The target is an N-acetyltransferase domain-containing protein, possibly one domain of it: MVTIKEIEYGSLDALNKLYDELTGHPTKPQKLEAAFRSIQADSRYILLGAFVDGELLGSMMGIVCQDLVGECRPFMVIENVVVSSRSRRQGLGKKLIAALEAIAHERDCYYIMFVSGEKRKEAHIFYEAMGYREEKVEGYRKHLSSH

The starting design is a 92-residue minibinder: NETRRFEAIARHGKDPNLVILDQYARDDFSVRVIKDGKEWSSPLETLKSNDDAWLLSAAELGIGVVFEKLSKNLHLIELSFQGKTYWAAVRT

Modelled complex:
């Protein structure tokens, strides 16, 4: 049975393993815990996990950003998209996106956007299949740390 | 004690319906789906549940519901209805 839930403290180790699979670099547990507590205290962050028979195999984070243009409706940014390679063809990414889209509607968001690195071609194919193809935009990132 | 009601517009892309879940007890639910001026209503059989999630069914109507507590004040409804899956988030 696949279930979608907000990530809780007891799943942080499993989440770190998923992030390590994504980045090749595990986060130090103390830093992860501190950042997680900050996110938990802030209702703008929606950190979801996809569980298969109780095992965390996917995660996505939605961030609801207030906007001051037009009708002042918020928008959602989706980050930290990870689905374990062990869960191929179970549709976890699709379910996580659907859940975040439902929350974006509940929050009255007027659009949703992804920010994805150019090296993530499989992710780009996935986003386009989910309907994120007609309004592509250019994104620029500047790293502020030498380490 | 009192019935808890979870009511929201559930969507499959741009295709909406109104879903209403009434919870009478921990594992005792009914559903109403309103679409295009028609209504489907039934008690739901609880196939499986735990503290945070319910797998619910009205097999005679072809209705399936996965009801999930995402957080303290936010629930997710995944509605299987007429061959499509619809999603809603309900804030309490």
């Amino acid at each position: 049975m696949v279930t979608i839930k907000e990530i809780e403290y007891g799943s942080l180790d499993a989440l770190n393993k998923l992030y390590d699979e994504l980045t090749g670099h595990p986060t130090k547990p103390q830093k992860l815990e501190a950042a997680f507590r900050s996110i938990q205290a802030d209702s703008r962050y929606i950190l979801l996990g996809a569980f298969v028979d109780g095992e965390l195999l996917g995660s996505m984070m939605g961030i609801v950003c207030q906007d001051l243009v037009g009708e002042c409706r918020p928008f959602m940014v989706i980050e930290n998209v990870v689905v374990s390679s062990r869960s191929r063809r179970q549709g976890l990414g699709k379910k996580l996106i659907a859940a975040l889209e439902a929350i974006a509607h509940e929050r009255d968001c007027y659009y949703i956007m992804f920010v994805s690195g150019e090296k993530r071609k499989e992710a780009h194919i996935f986003y386009e299949a989910m309907g994120y193809r007609e309004e592509k935009v250019e994104g620029y990132r500047k790293h502020l740390s030498s380490h | 004690n009192e019935t808890r009601r979870f009511e929201a517009i559930a969507r499959h892309g741009k295709d909406p319906n109104l879903v209403i879940l009434d919870q009478y007890a921990r594992d005792d639910f009914s559903v109403r789906v309103i679409k295009d001026g028609k209504e489907w209503s039934s008690p739901l059989e609880t196939l499986k549940s735990n503290d945070d999630a319910w797998l619910l069914s009205a097999a005679e109507l072809g209705i399936g519901v996965v009801f999930e507590k995402l957080s303290k004040n936010l629930h997710l409804i995944e509605l299987s209805f007429q061959g499509k899956t619809y999603w809603a988030a309900v804030r309490t």

The site on the target has two parts: M1 with the strand that follows it, V2 to E6, and a helical face made of K95, A98, A99, A102, I103, H105, E106 and R107. The binder meets them mainly with its own strands. All structures and all gains or losses in binding described here come from computation, and none has been checked by experiment.

Each design makes one replacement in the binder and is compared with the baseline, meaning the best design so far.

## Design 1: E78→D

The binder's E78 forms a salt bridge with target K95. What happens with aspartate, which has the same charge but is one carbon shorter?

Result: Computed binding goes down sharply, and no reliable bound arrangement emerges. The shorter side chain may hold its charge in an awkward place, though this does not show that the bridge itself is essential.

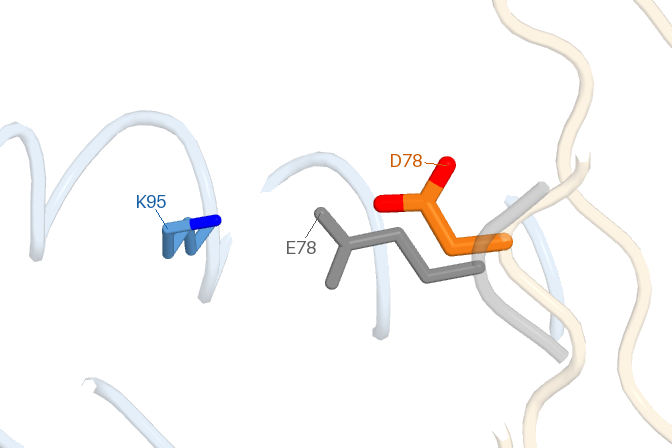
E78→D beside target K95, with the old side chain in gray, the new one in orange and target residues in blue. Throughout, dashed lines are the polar contacts of just the one model drawn; the text follows the consensus of the predictions, so the two can differ.

## Design 2: R91→A

The binder's R91 lies against target E106 and forms a salt bridge with it, but is also near the like charge of target R107. How does alanine fare?

Result: The design comes out far behind in the prediction, with no dependable placement on the target. The pairing and packing with E106 probably outweigh any repulsion from R107.

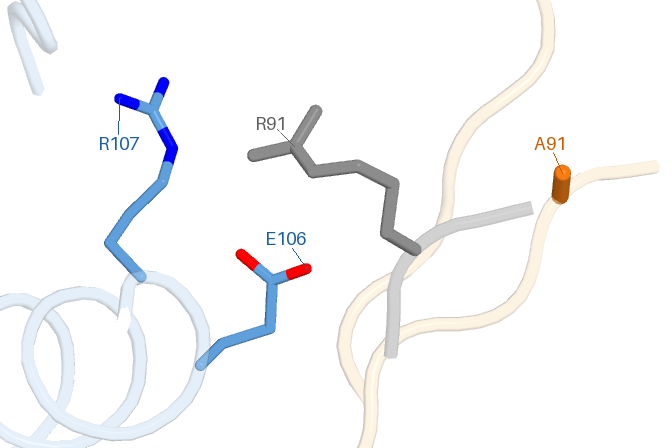
R91→A laid onto the baseline's pose, with target E106 and R107.

## Design 3: E68→I

On binder strand 7, E68 touches target T3 and I4 and hydrogen-bonds to the backbone of I4. What does nonpolar isoleucine do here?

Result: The calculation strongly disfavors it and cannot settle on a complex. Isoleucine branches close to the backbone and may lack the reach or shape to lie along the target's strand.

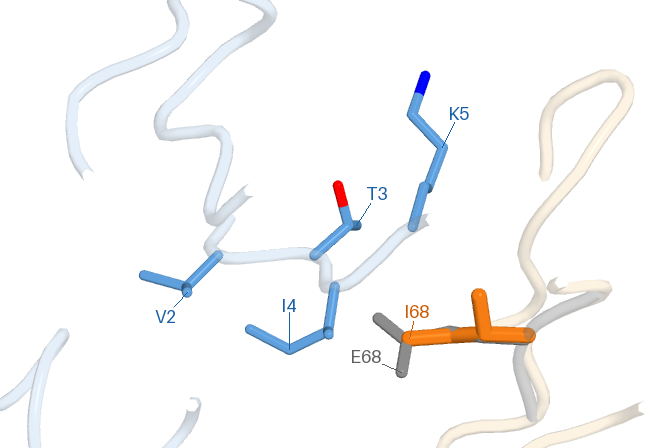
E68→I superimposed on the baseline's pose, with target V2, T3, I4 and K5.

## Design 4: L76→I

The binder's L76 rests on A99 of the target's helix. Does it matter if leucine becomes its isomer?

Result: Predicted affinity is much lower, and the binder's position becomes uncertain. Since size and hydrophobicity hardly change, the fit against the small A99 probably depends on where the side chain branches.

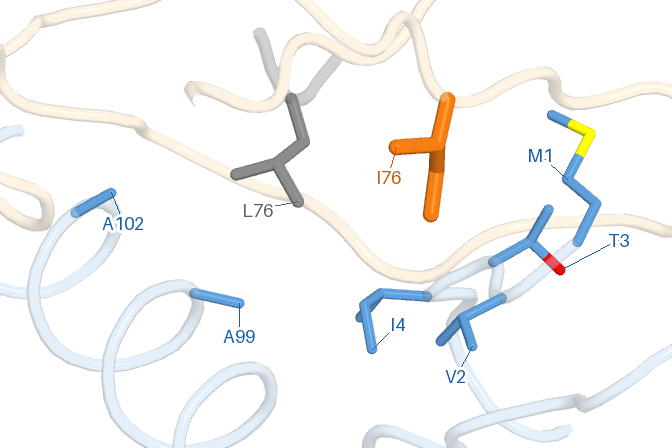
L76→I laid onto the baseline's pose, with target residues including I4, A99 and A102.

## Design 5: V66→I

V66, on binder strand 7, makes no consistent contact with the target. What follows from adding one carbon?

Result: Computed binding is essentially unchanged, and V66 stays. Isoleucine finds no lasting partner either, which likely explains the indifference.

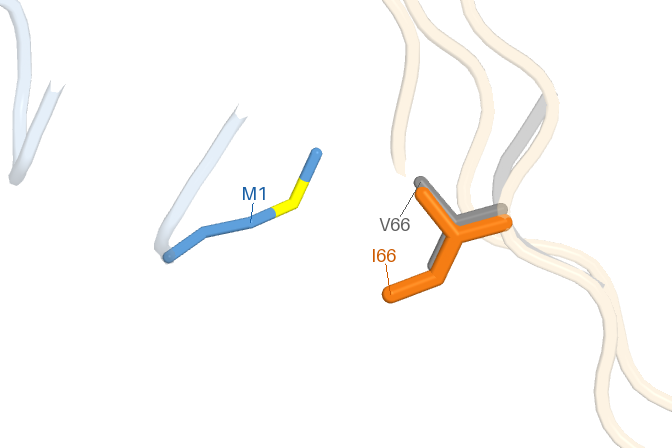
V66→I, with target M1.

## Design 6: L70→F

The binder's L70 touches both I4 in the target's strand and I103 in its helix, while its backbone hydrogen-bonds to that of target E6. How does phenylalanine compare?

Result: It comes out behind in the prediction. F70 touches target K5, E6, I46, L48 and I103, but loses I4 and the backbone hydrogen bond. Elsewhere, binder L76 shifts from target A99 to I103, binder L74 reaches target E106, and binder K14 gains a salt bridge with target E134. The ring seems to displace the binder, and the added contacts apparently do not repay the lost strand pairing.

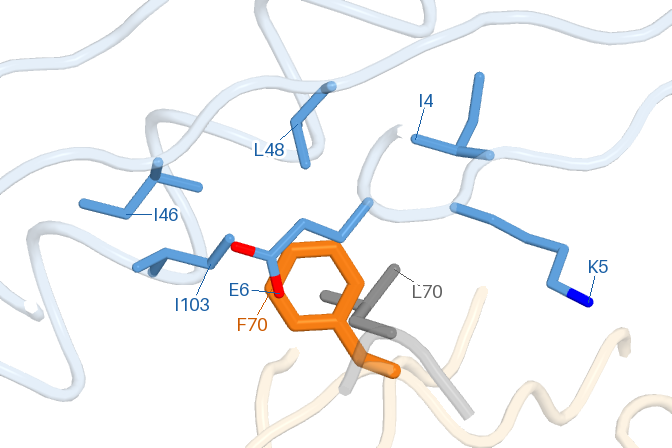
L70→F among target I4, K5, E6, I46, L48 and I103.

## Design 7: A89→W

The binder's A89 sits against A102, I103 and E106 on the target's helix. What is the effect of exchanging its methyl group for tryptophan's double ring?

Result: Computed binding falls steeply, leaving no trustworthy model of the complex. Strand and helix probably approach too closely here to admit such bulk.

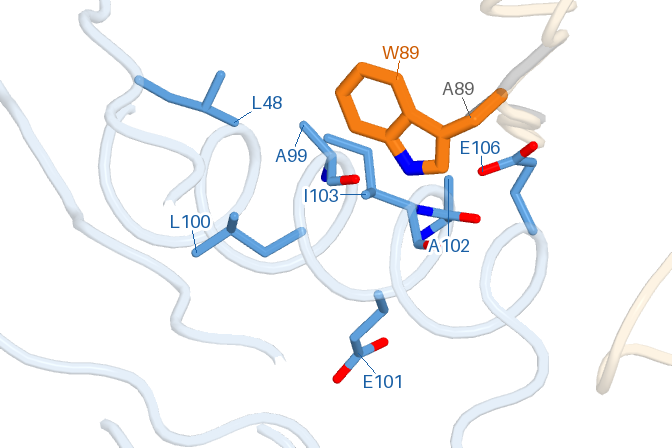
A89→W overlaid on the baseline's pose, with target residues including A102, I103 and E106.

## Design 8: A88→V

The binder's A88 only grazes target A102. Does the larger valine change anything?

Result: The two designs are about level in the prediction, so A88 remains. Valine also just brushes A102, and binder E68 loses its contact with target T3. Side chains alternate sides along a strand, so this one probably points away from the helix that binder A89 faces.

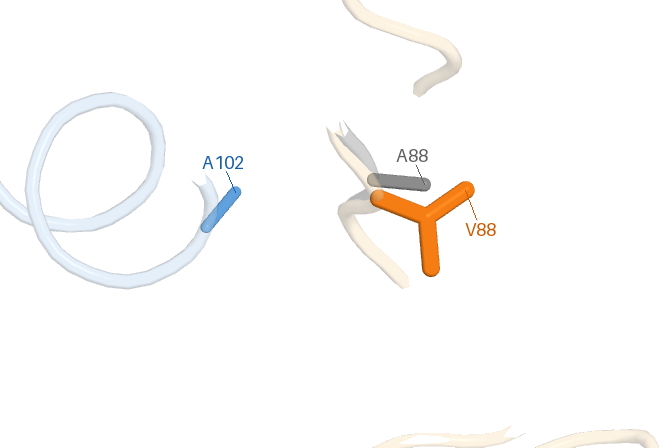
A88→V near target A102.

## Design 9: S80→E

S80, on binder strand 8, has no persistent contact with the target. How does a glutamate fare in its place?

Result: It is heavily disfavored by the calculation, which finds no convincing way to seat the binder. The contacts do not explain this; an effect on the binder's own sheet is one possibility.

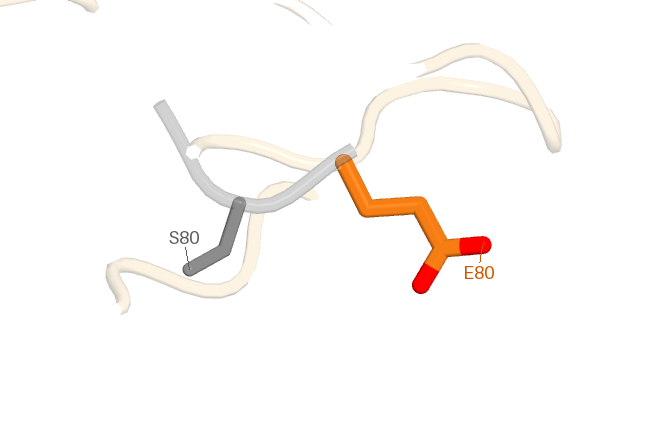
S80→E laid onto the baseline's pose, with no target residue close enough to be drawn.

## Design 10: W87→V

The binder's W87 covers A98 on the target's helix. What happens with valine, a smaller hydrophobic residue common in strands?

Result: Predicted affinity is far lower, and the bound arrangement is unresolved. Alanine offers little side chain of its own, so the binder may need a broad ring to reach this part of the helix.

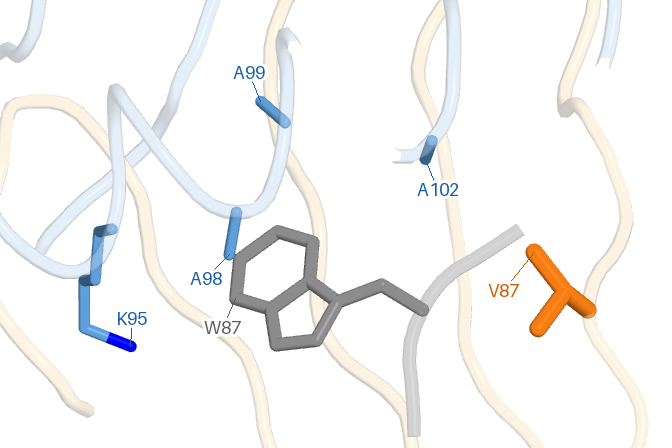
W87→V superimposed on the baseline's pose, with target K95, A98, A99 and A102.

## Design 11: D52→W

In a binder loop, D52 makes only glancing contact with target K5. What does tryptophan bring?

Result: The design falls far behind in the prediction and has no well-defined position on the target. So slight a contact leaves the cause unclear, but the replacement may remove an attraction to K5 or distort the loop.

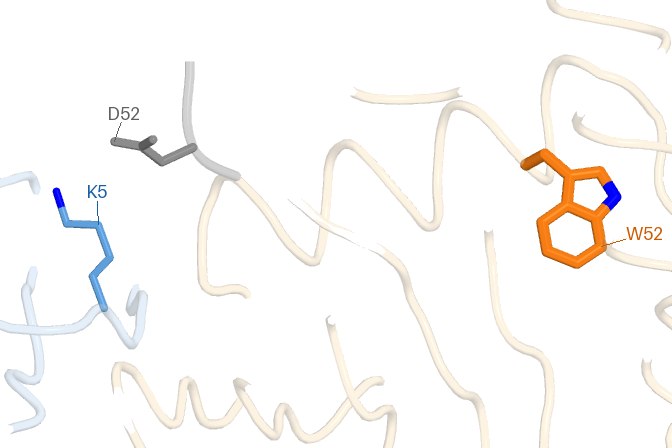
D52→W laid onto the baseline's pose, with target K5.

## Design 12: L55→E

L55, on binder strand 6, leans on target M1. How does a charged glutamate compare with leucine?

Result: Computed binding goes up, and E55 joins the baseline. It still touches M1, so the contacts show no clear cause. Glutamate may suit a partly exposed edge, packing with its carbons while its charge faces water or the start of the target chain.

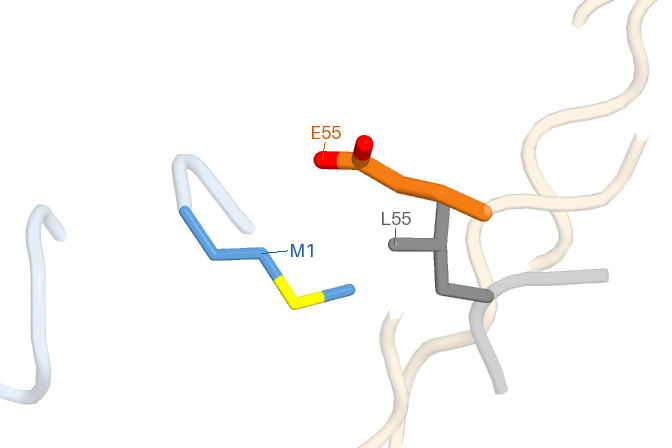
L55→E beside target M1.

## Design 13: L70→V

In the new baseline, binder L70 still touches target I4 and I103 and pairs with the backbone of target E6. What if it shrinks to valine?

Result: Predicted affinity is about the same, and L70 is retained. V70 trades I4 and I103 for target K5 but keeps the backbone hydrogen bond, while binder L76 gains target I4 and binder W87 gains target A99. Set beside phenylalanine, this suggests that strand pairing matters more than the exact side-chain contacts.

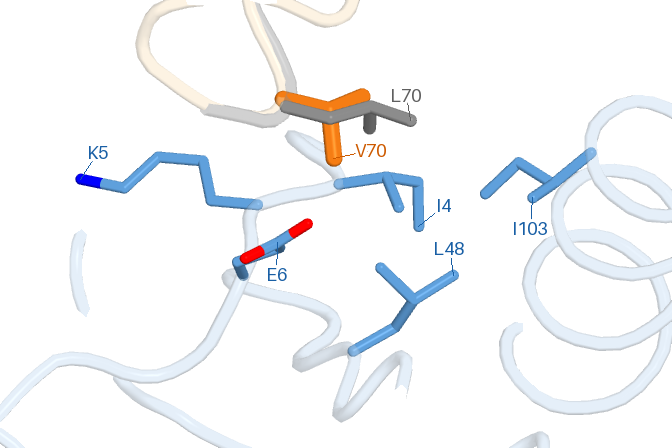
L70→V with target I4, K5, E6, L48 and I103.

## Design 14: E68→Y

The binder's E68 now touches target I4 and hydrogen-bonds to its backbone. How does tyrosine do at this position?

Result: The design comes out far ahead in the prediction and becomes the baseline, carrying E55 and Y68. Tyrosine lies against target T3 and I4 without the old hydrogen bond, and binder N50 gains a hydrogen bond to T3. A long, flat side chain probably covers this strand in a way that branched isoleucine cannot.

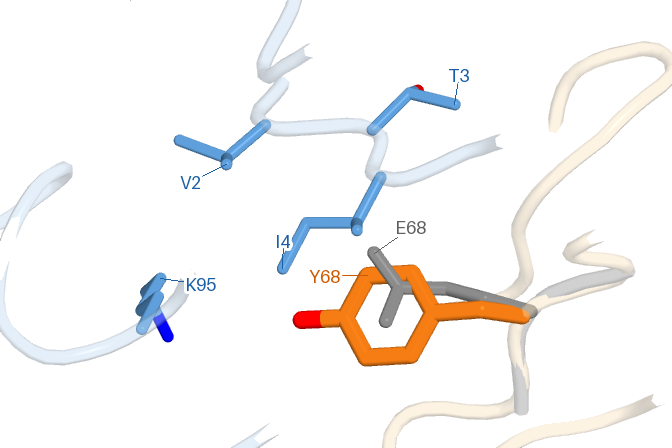
E68→Y with target V2, T3, I4 and K95.

## Design 15: E78→K

The binder's E78 still forms its salt bridge with target K95. What does reversing the charge do?

Result: Computed binding holds roughly steady, and E78 stays. K78 has no stable target contact, and binder W87 loses a contact with K95. The bridge thus looks dispensable in this baseline. Flexible lysine may turn away where aspartate cannot, or the replacements adopted since Design 1 may make the interface more tolerant.

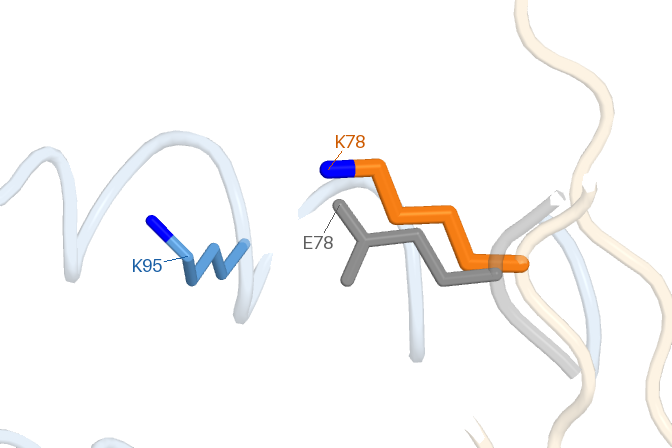
E78→K with target K95.

## Design 16: N50→F

N50, on binder strand 5, hydrogen-bonds to target T3. What happens when phenylalanine takes its place?

Result: The calculation has no clear preference, so N50 is kept. F50 gives up the hydrogen bond and rests against target M1, apparently an even trade.

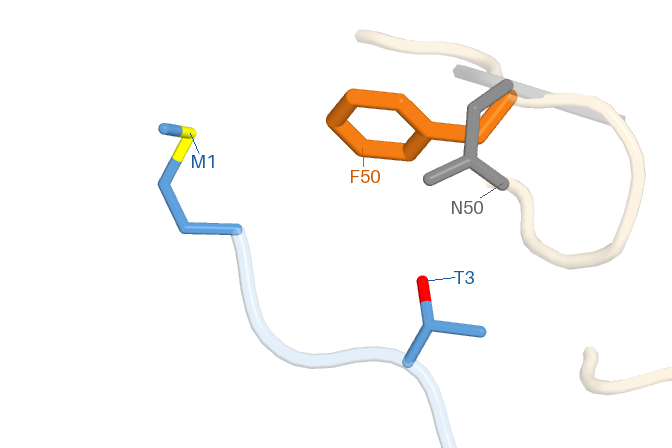
N50→F with target M1 and T3.

## Design 17: A89→H

The binder's A89 still meets target A102, I103 and E106. How does histidine, with its single polar ring, fare?

Result: Predicted affinity is lower. H89 touches target A102, H105 and E106 and hydrogen-bonds to H105, but leaves I103. Binder D52, Y68 and L70 gain contacts with target T3, V2 and A99, respectively. However, binder N50 and A53 lose their hold on T3, and L70 loses its backbone bond to target E6. As with tryptophan, bulk is the likely problem, here seeming to lever the paired strands apart.

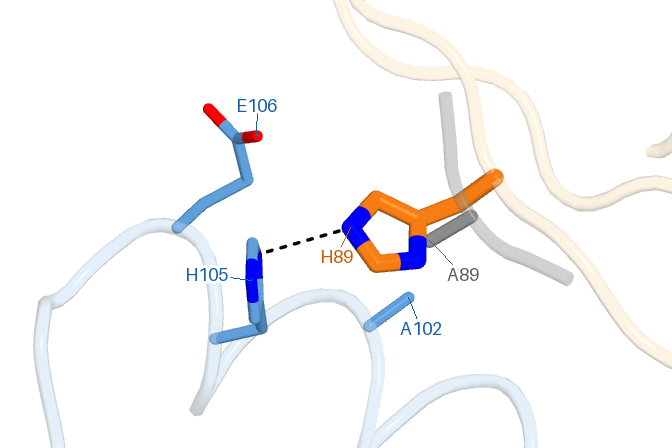
A89→H with target A102, H105 and E106, the old binder laid onto the new pose.

## Design 18: W87→Y

In this baseline, binder W87 contacts target K95 and A98. What is the effect of exchanging one aromatic residue for another?

Result: Tyrosine is favored by the calculation and is carried forward. Y87 keeps A98 but not K95, and binder D52 gains a contact with target T3. Given the outcome with valine, a ring appears useful here, and the smaller one may let the binder seat more comfortably.

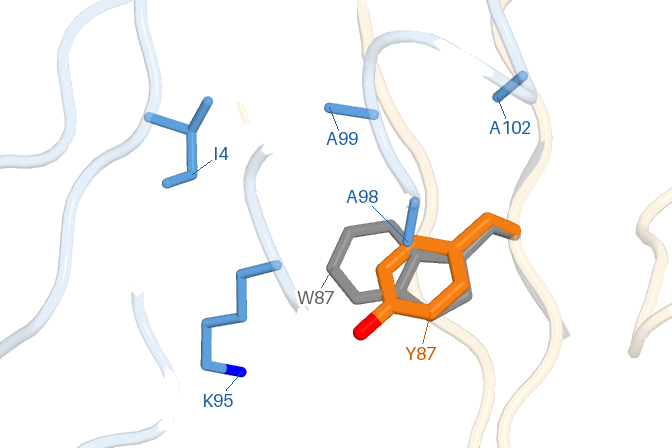
W87→Y with target I4, K95, A98, A99 and A102.

## Design 19: S49→R

The binder's S49 is only marginally in touch with target M1. What does a long, positive arginine do?

Result: Computed binding scarcely moves, and the baseline stands. R49 also just skims M1, while binder D52 loses its contact with target T3. The position probably lies too near the rim to contribute much.

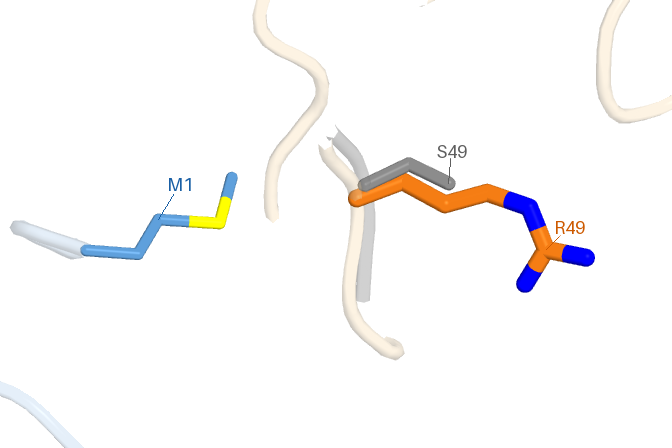
S49→R near target M1.

## The resulting binder

The best design overall carries L55→E, E68→Y and W87→Y, and its predicted affinity is far higher than that of the starting design.

Its sequence is: NETRRFEAIARHGKDPNLVILDQYARDDFSVRVIKDGKEWSSPLETLKSNDDAWELSAAELGIGVVFYKLSKNLHLIELSFQGKTYYAAVRT

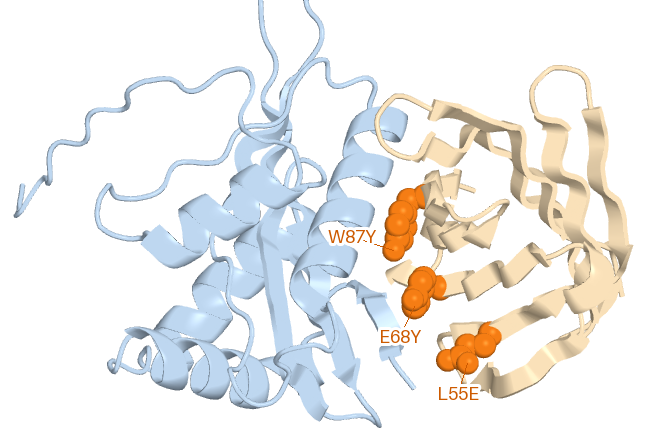
The whole final complex, with the target in pale blue, the binder in pale orange and the replaced side chains E55, Y68 and Y87 as orange spheres.

## What this target wants

Along the target's strand, the predictions favor tyrosine at binder position 68, lying over target T3 and I4, and leucine or valine at 70, preserving the backbone pairing with target E6. Glutamate is preferred to leucine at binder position 55, beside target M1. Binder D52 is worth keeping, and forms a salt bridge with target K5 in the confidently modelled final interface.

Against the target's helix, they favor leucine at binder position 76 over target A99, tyrosine at 87 over target A98, a small alanine at 89 against target A102 and I103, and arginine at 91 paired with target E106. Binder position 78 accepts glutamate or, at least in a later baseline, lysine.

The predictions disfavor rings at binder positions 52, 70 and 89, isoleucine at 68 and 76, valine at 87, aspartate at 78, glutamate at 80 and alanine at 91. Overall, they favor side chains shaped to let the binder meet strand and helix together, rather than extra contacts gained at the cost of the backbone pairing.